User: The target is the HI0074 family nucleotidyltransferase substrate-binding subunit from Rickettsieae.

Target sequence: MKDPKIELGFLKLSRALISLEDIAFKPQQEDRSNIDASIQRFEFTIELFWKLLRVILESKGVAVQYPKDVLREAFKGHLIDHEQEWLKMLLDRNVTSHTYDEQLADRIYNNIKSYIPILRSTFDRLNFIKDSII

Starting minibinder: EEEEEEDDDEEDEEEEEEYEERNEIMDIFIPAFDIIFQILDELEENGGSKETKKIYQKILPELYEAYMEVISQ

Co-folded model of the target and the binder:
Amino acid sequence: MKDPKIELGFLKLSRALISLEDIAFKPQQEDRSNIDASIQRFEFTIELFWKLLRVILESKGVAVQYPKDVLREAFKGHLIDHEQEWLKMLLDRNVTSHTYDEQLADRIYNNIKSYIPILRSTFDRLNFIKDSII
Amino acid sequence: EEEEEEDDDEEDEEEEEEYEERNEIMDIFIPAFDIIFQILDELEENGGSKETKKIYQKILPELYEAYMEVISQ
Repeated sequence: MKDPKIELGFLKLSRALISLEDIAFKPQQEDRSNIDASIQRFEFTIELFWKLLRVILESKGVAVQYPKDVLREAFKGHLIDHEQEWLKMLLDRNVTSHTYDEQLADRIYNNIKSYIPILRSTFDRLNFIKDSII
Repeated sequence: EEEEEEDDDEEDEEEEEEYEERNEIMDIFIPAFDIIFQILDELEENGGSKETKKIYQKILPELYEAYMEVISQ
């Protein structure tokens, strides 16, 4: 392991992703706490993900500031697949941090379930090859 | 560059066309969302009225629904 900052990023992201998976797979009740928790954990997971990708890109000499640019460069560099889904995930995260609407929250909650396999497979692949990228 | 064989170019070209079509749709809508986020950030920073903030906050769900309808095949 070469960079403690990057290794800490993988650890934090791993814990956030597990936490998100735990809440999303509990078929909870009609009260909205399960939805709100899923959205909050999703927002945090996306933040940790793009920041980890940014640090990885920076270590390769690619300087990008904004999350959208980080995702596009990560896709070009084969750090992630499914670029359109990643940009959609970022959009969902940004919308939920700027407004609250129950119907929108319901849609994003359902989207989160379809995002989780992408998040998990991307994390596992990056984690498996991390000694090669860093 | 990494051009070992030209046969791979044909498959990459097909995937890039589908990728570029989806990117074109996103390239139209994402800046519209970004403008609204910037307006909301500016209203927050400058103490804009709650009524004005609510107007732009209500636009987001509508624009999101329109975007989702366009990208649905």

All structures and binding effects here are computed estimates, untested by experiment.

The first candidate combines the binder mutations R22E and L60V. R22 grazes target Q84, and L60 rests against target H98 and T99. Would you expect the pair to loosen the binder's hold?

Expert: Yes, the predicted hold loosens, so the start remains the running best. E22 has no steady contact, V60 reaches only T99, and binder Q57 loses its hydrogen bond to the target H98 backbone. Valine may be too short, though either mutation could be responsible.

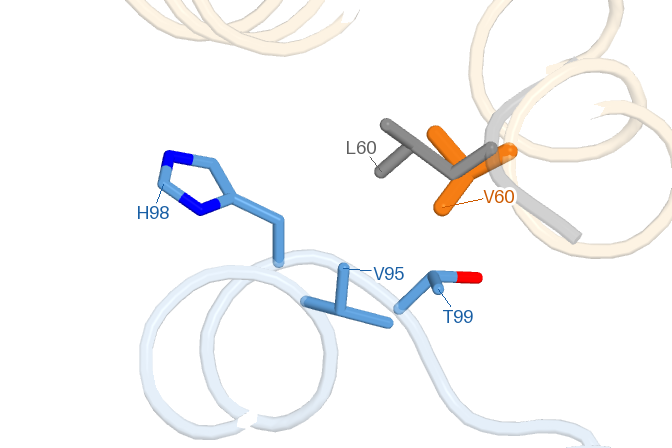
L60V beside target V95, H98 and T99, with the old side chain gray, the new one orange and target residues blue. In every panel, a dashed line is a polar contact in that particular model; the text goes by what most predictions agree on, which may be fewer bonds.

User: Binder P61 lies against target D101. True or false: P61M changes binding very little.

Expert: True, as modeled, so P61 stays. Methionine also meets D101, and its longer chain finds no new partner.

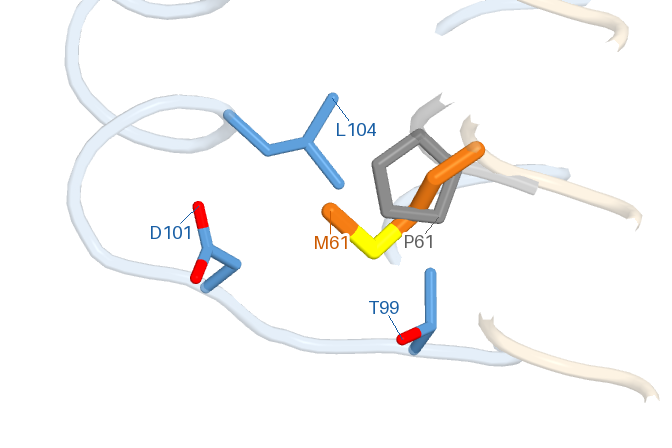
P61M with target T99, D101 and L104.

User: Binder Y19 only brushes target E83 and Q84. Would Y19N raise or lower binding?

Expert: Neither; predicted binding is about the same. N19 makes no lasting contact, suggesting the ring contributes little.

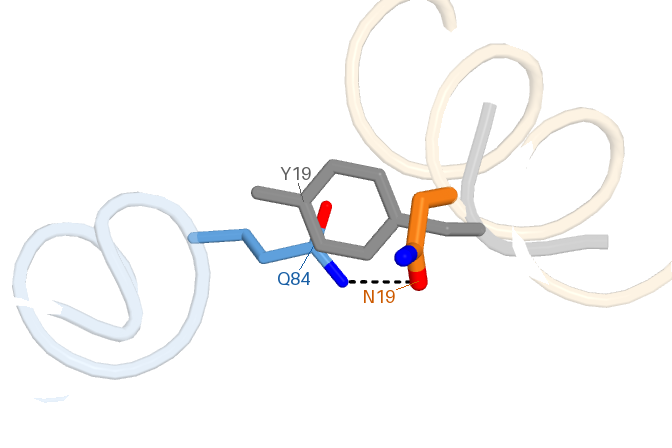
Y19N near target Q84, with the old binder overlaid on the new pose.

User: Binder L40 sits against target H98. Is the L40Q candidate stronger than the running best?

Expert: No, it is predicted to be weaker. Q40 hardly reaches H98, and binder D41 and Q57 lose their hydrogen bonds to target H98 and T99. Leucine's nonpolar surface probably seats the histidine better than a polar amide does.

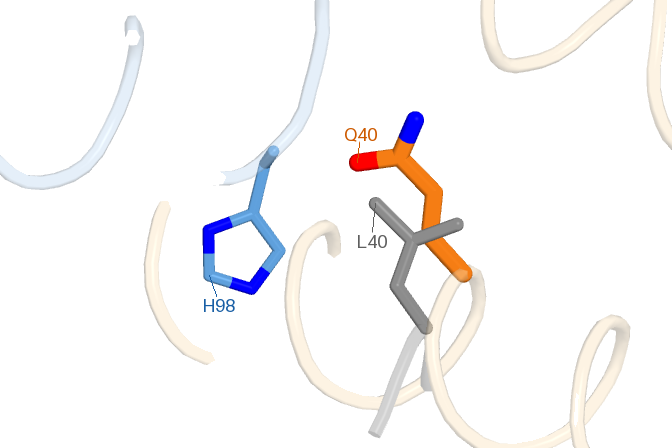
L40Q beside target H98.

User: Binder F37 contacts target L91, N94, V95 and H98, while binder L60 meets H98 and T99. Should F37T with L60Y count as a gain in binding?

Expert: No, the predicted loss is large. No reliable bound pose emerges, so new contacts cannot be read. Threonine may leave a gap where the ring sits, or tyrosine may crowd its neighbors.

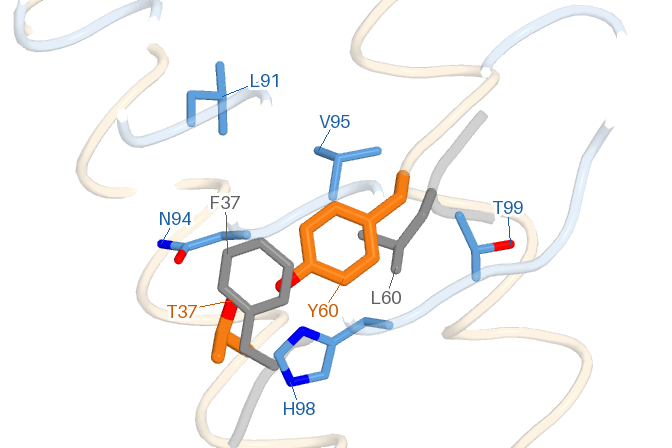
F37T and L60Y with target L91, N94, V95, H98 and T99.

User: I need a binder at least as good as the running best. Binder F33 covers target L91 and V95. Does F33L clear that bar?

Expert: No, it falls far short in the predictions. L33 keeps L91 but loses V95. Leucine is also hydrophobic, so the ring's size and shape probably matter.

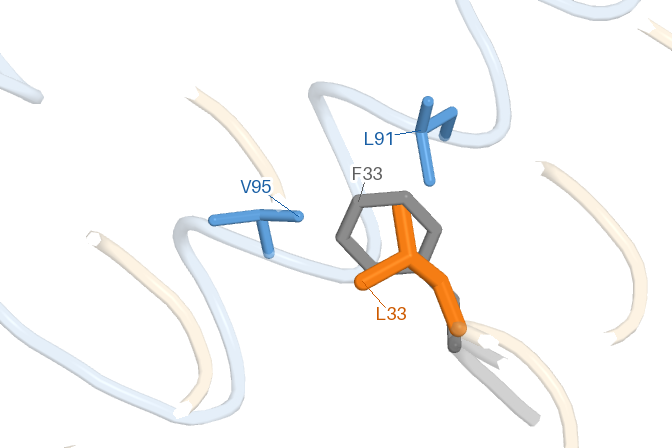
F33L beside target L91 and V95.

User: Would you expect Y19H, replacing the tyrosine that skims target E83 and Q84, to loosen the hold?

Expert: No, the modeled hold is essentially unchanged. Like asparagine, histidine finds no steady partner, so this position appears tolerant.

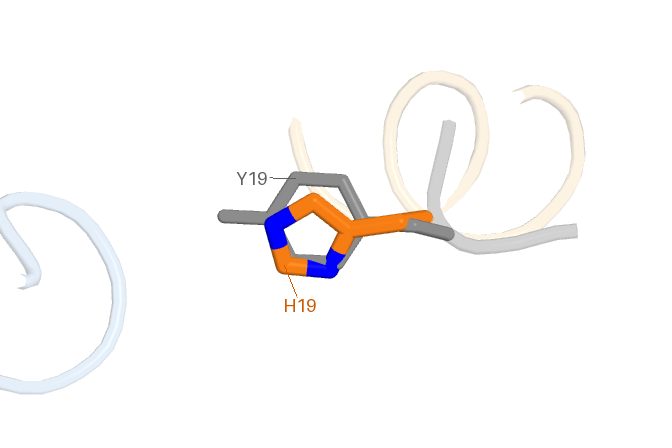
Y19H, with the old binder overlaid on the new pose and no target residue close enough to draw.

User: Binder N23 just reaches target Q84. True or false: N23L changes binding very little.

Expert: True, by prediction. L23 settles against Q84, but a nonpolar contact with this polar residue apparently adds little.

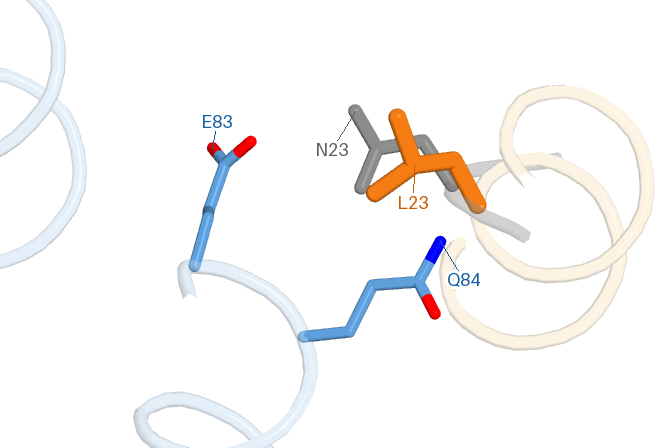
N23L near target E83 and Q84.

User: Binder D41 hydrogen-bonds to target H98, and binder Y67 leans on target L91. Would D41N with Y67H raise or lower binding?

Expert: Lower it sharply, the predictions say, leaving no trustworthy pose. Asparagine may be a poorer partner for H98 than a carboxylate, and histidine offers L91 less nonpolar surface, but the effects cannot be separated.

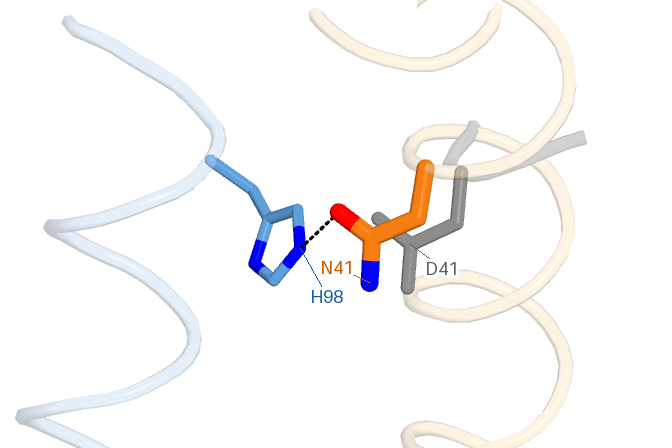
D41N beside target H98.

User: Binder F33 and F37 together cover target L91, N94, V95 and H98. Is a candidate with F33I and F37L stronger than the running best?

Expert: No, it is predicted to be much weaker. I33 loses V95, L37 loses L91, and binder Q57 loses its hydrogen bonds. The smaller side chains probably cannot span this face of the target helix.

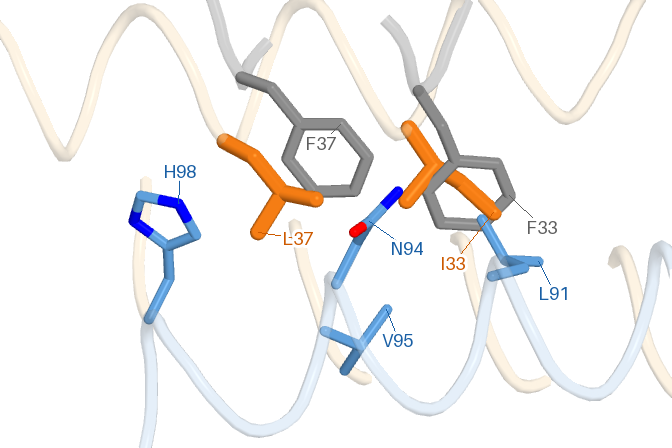
F33I and F37L with target L91, N94, V95 and H98.

User: Binder N23 grazes target Q84, and binder Y67 contacts target L91. Does N23Y with Y67F count as a gain?

Expert: No, it loses predicted binding. The pose shifts, with Y23 meeting target K68, L71, R72 and L87 and hydrogen-bonding to target E83. F67 scarcely reaches L91, and binder D27 loses its salt bridge to target R72. The shift may cost more than the new contacts repay.

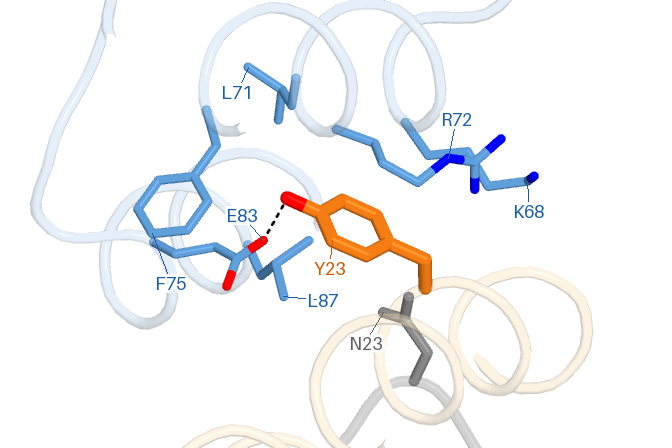
N23Y among target K68, L71, R72, F75, E83 and L87, with the old binder overlaid on the new pose.

User: Binder R22 lightly touches target Q84. Does R22K at least match the running best, which is still the starting design?

Expert: Yes, it surpasses it in predicted binding and becomes the running best. K22 keeps the positive charge but has no steady target contact, so the contacts do not explain the gain.

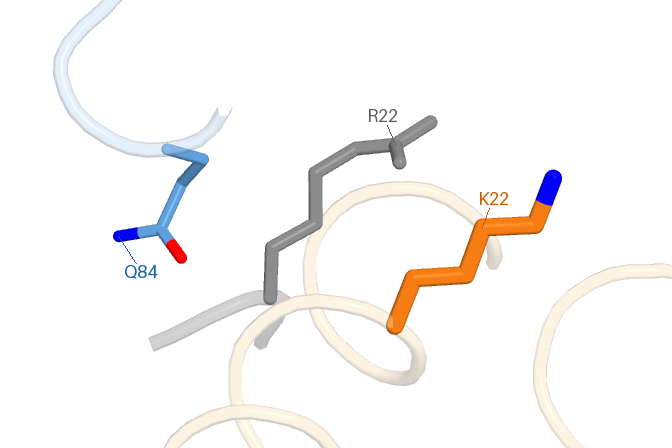
R22K near target Q84.

User: In this running best, binder D8 has no steady target contact, and binder P61 meets target T99 and D101. Would D8E with P61I loosen the hold?

Expert: No, the predicted hold tightens, and both mutations carry forward. E8 remains unengaged, and I61 meets the same loop residues. Binder Y64 gains contact with target I108, while binder E65 loses its salt bridge to target R107 and sits near the like-charged D101. Isoleucine may fit the loop better, but neither mutation is isolated.

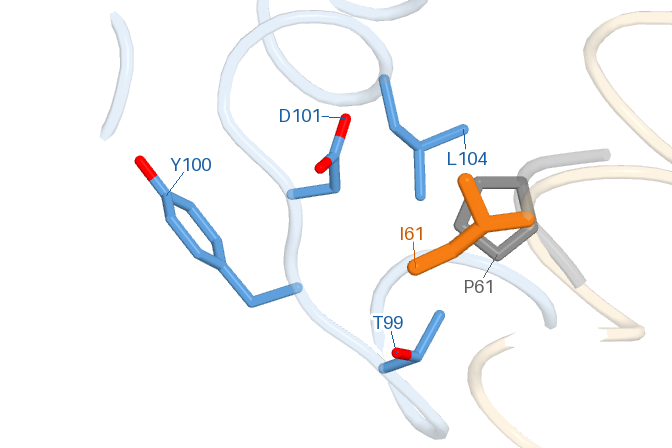
P61I with target T99, Y100, D101 and L104.

User: Binder N23 now rests against target Q84. True or false: N23L changes binding very little here.

Expert: True again in the model, so N23 stays. L23 keeps the Q84 contact, and binder E65 regains its salt bridge to target R107 without evident benefit.

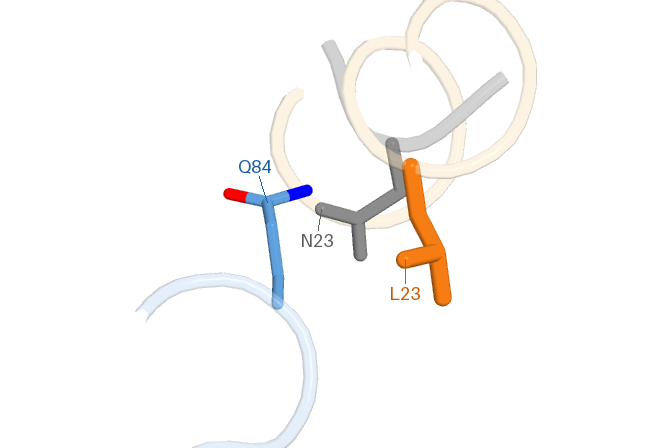
N23L beside target Q84.

User: Binder L40 contacts target H98, while binder Q57 hydrogen-bonds to that residue's backbone and touches target T99. Would L40Q with Q57T raise or lower binding?

Expert: It is expected to lower it greatly. Q40 still meets H98, but T57 loses the hydrogen bond and only skims T99, probably because it is too short. L40Q alone is unfavorable in the starting design, so both may contribute.

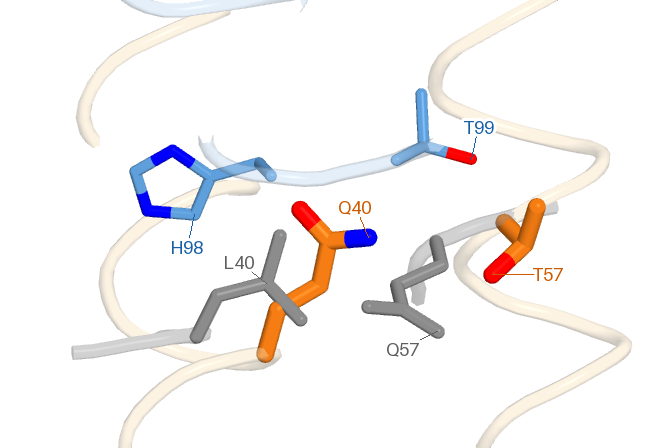
Q57T and L40Q with target H98 and T99.

User: Binder I30 now only brushes target K68. Is the I30F candidate stronger than the running best?

Expert: Yes, it is predicted to be stronger and becomes the running best. F30 lies against target L87 and L91, probably extending the hydrophobic core of the interface. Binder N23 and the Y19 backbone gain hydrogen bonds to target Q84, although binder F33 loses target V95.

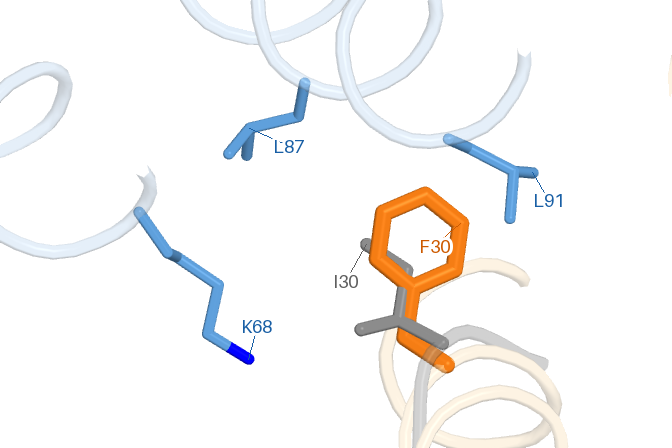
I30F with target K68, L87 and L91.

User: Binder N23 now both touches and hydrogen-bonds to target Q84. Should N23S count as a gain?

Expert: No, it is predicted to be neutral and is not kept. S23 hardly reaches Q84, suggesting the lost hydrogen bond is worth little.

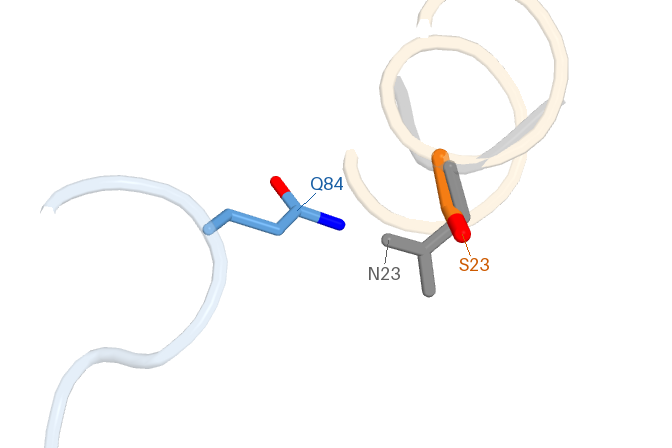
N23S beside target Q84.

User: Binder F30 covers target L87 and L91. Is F30V at least as good as the running best?

Expert: No, its predicted binding falls short, so F30 stays. V30 merely grazes target K68, and the hydrogen bonds to target Q84 disappear. Like isoleucine, valine seems too short to cover both leucines.

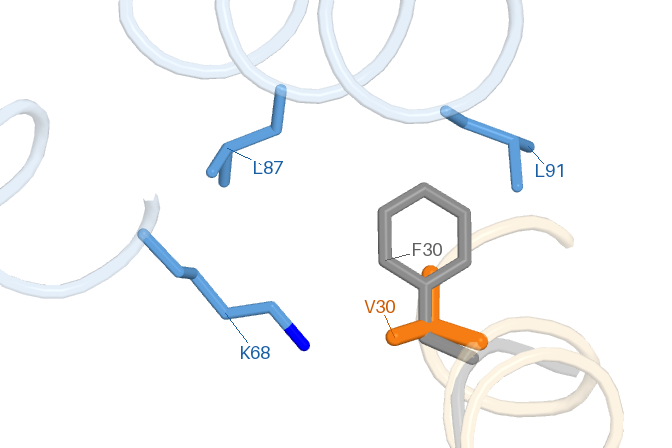
F30V with target K68, L87 and L91.

User: Which design is best overall, and what does this target want from a binder?

Expert: The best carries D8E, R22K, I30F and P61I. It has a confidently modeled interface and is predicted to bind far better than the start.

Final sequence: EEEEEEDEDEEDEEEEEEYEEKNEIMDIFFPAFDIIFQILDELEENGGSKETKKIYQKILIELYEAYMEVISQ

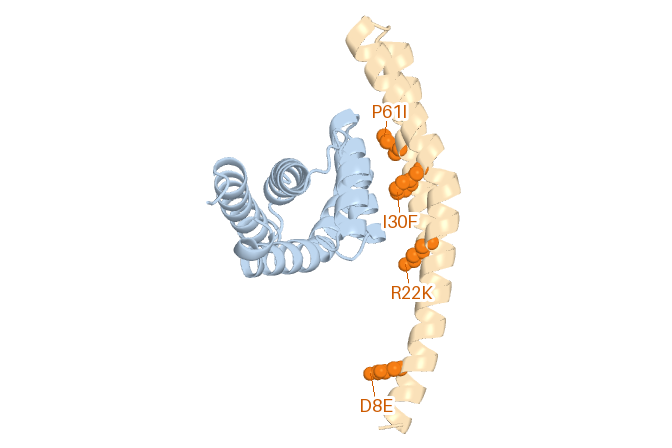
The final complex, with the target pale blue, the binder pale orange and side chains that differ from the start as orange spheres.

The predictions favor aromatic rings at binder positions 30, 33 and 37, covering the target helix from L87 through L91 and V95 to H98. Around target H98 and T99, they favor keeping the binder's nonpolar L40 and L60 and hydrogen-bonding D41 and Q57. The evidence for F37, D41, Q57 and L60 comes only from paired mutations, as does that for I61 against the target loop and Y67 against target L91. Binder Y64 hydrogen-bonds to target D92 and N111, and binder D34 forms a salt bridge with target K68, though no candidate tests either.

Binder positions 19 and 23 tolerate the single mutations tried, and lysine is favored over arginine at 22 for no visible reason. The predictions argue against shrinking the central rings, making position 40 polar, or trading established contacts for new ones at the edge.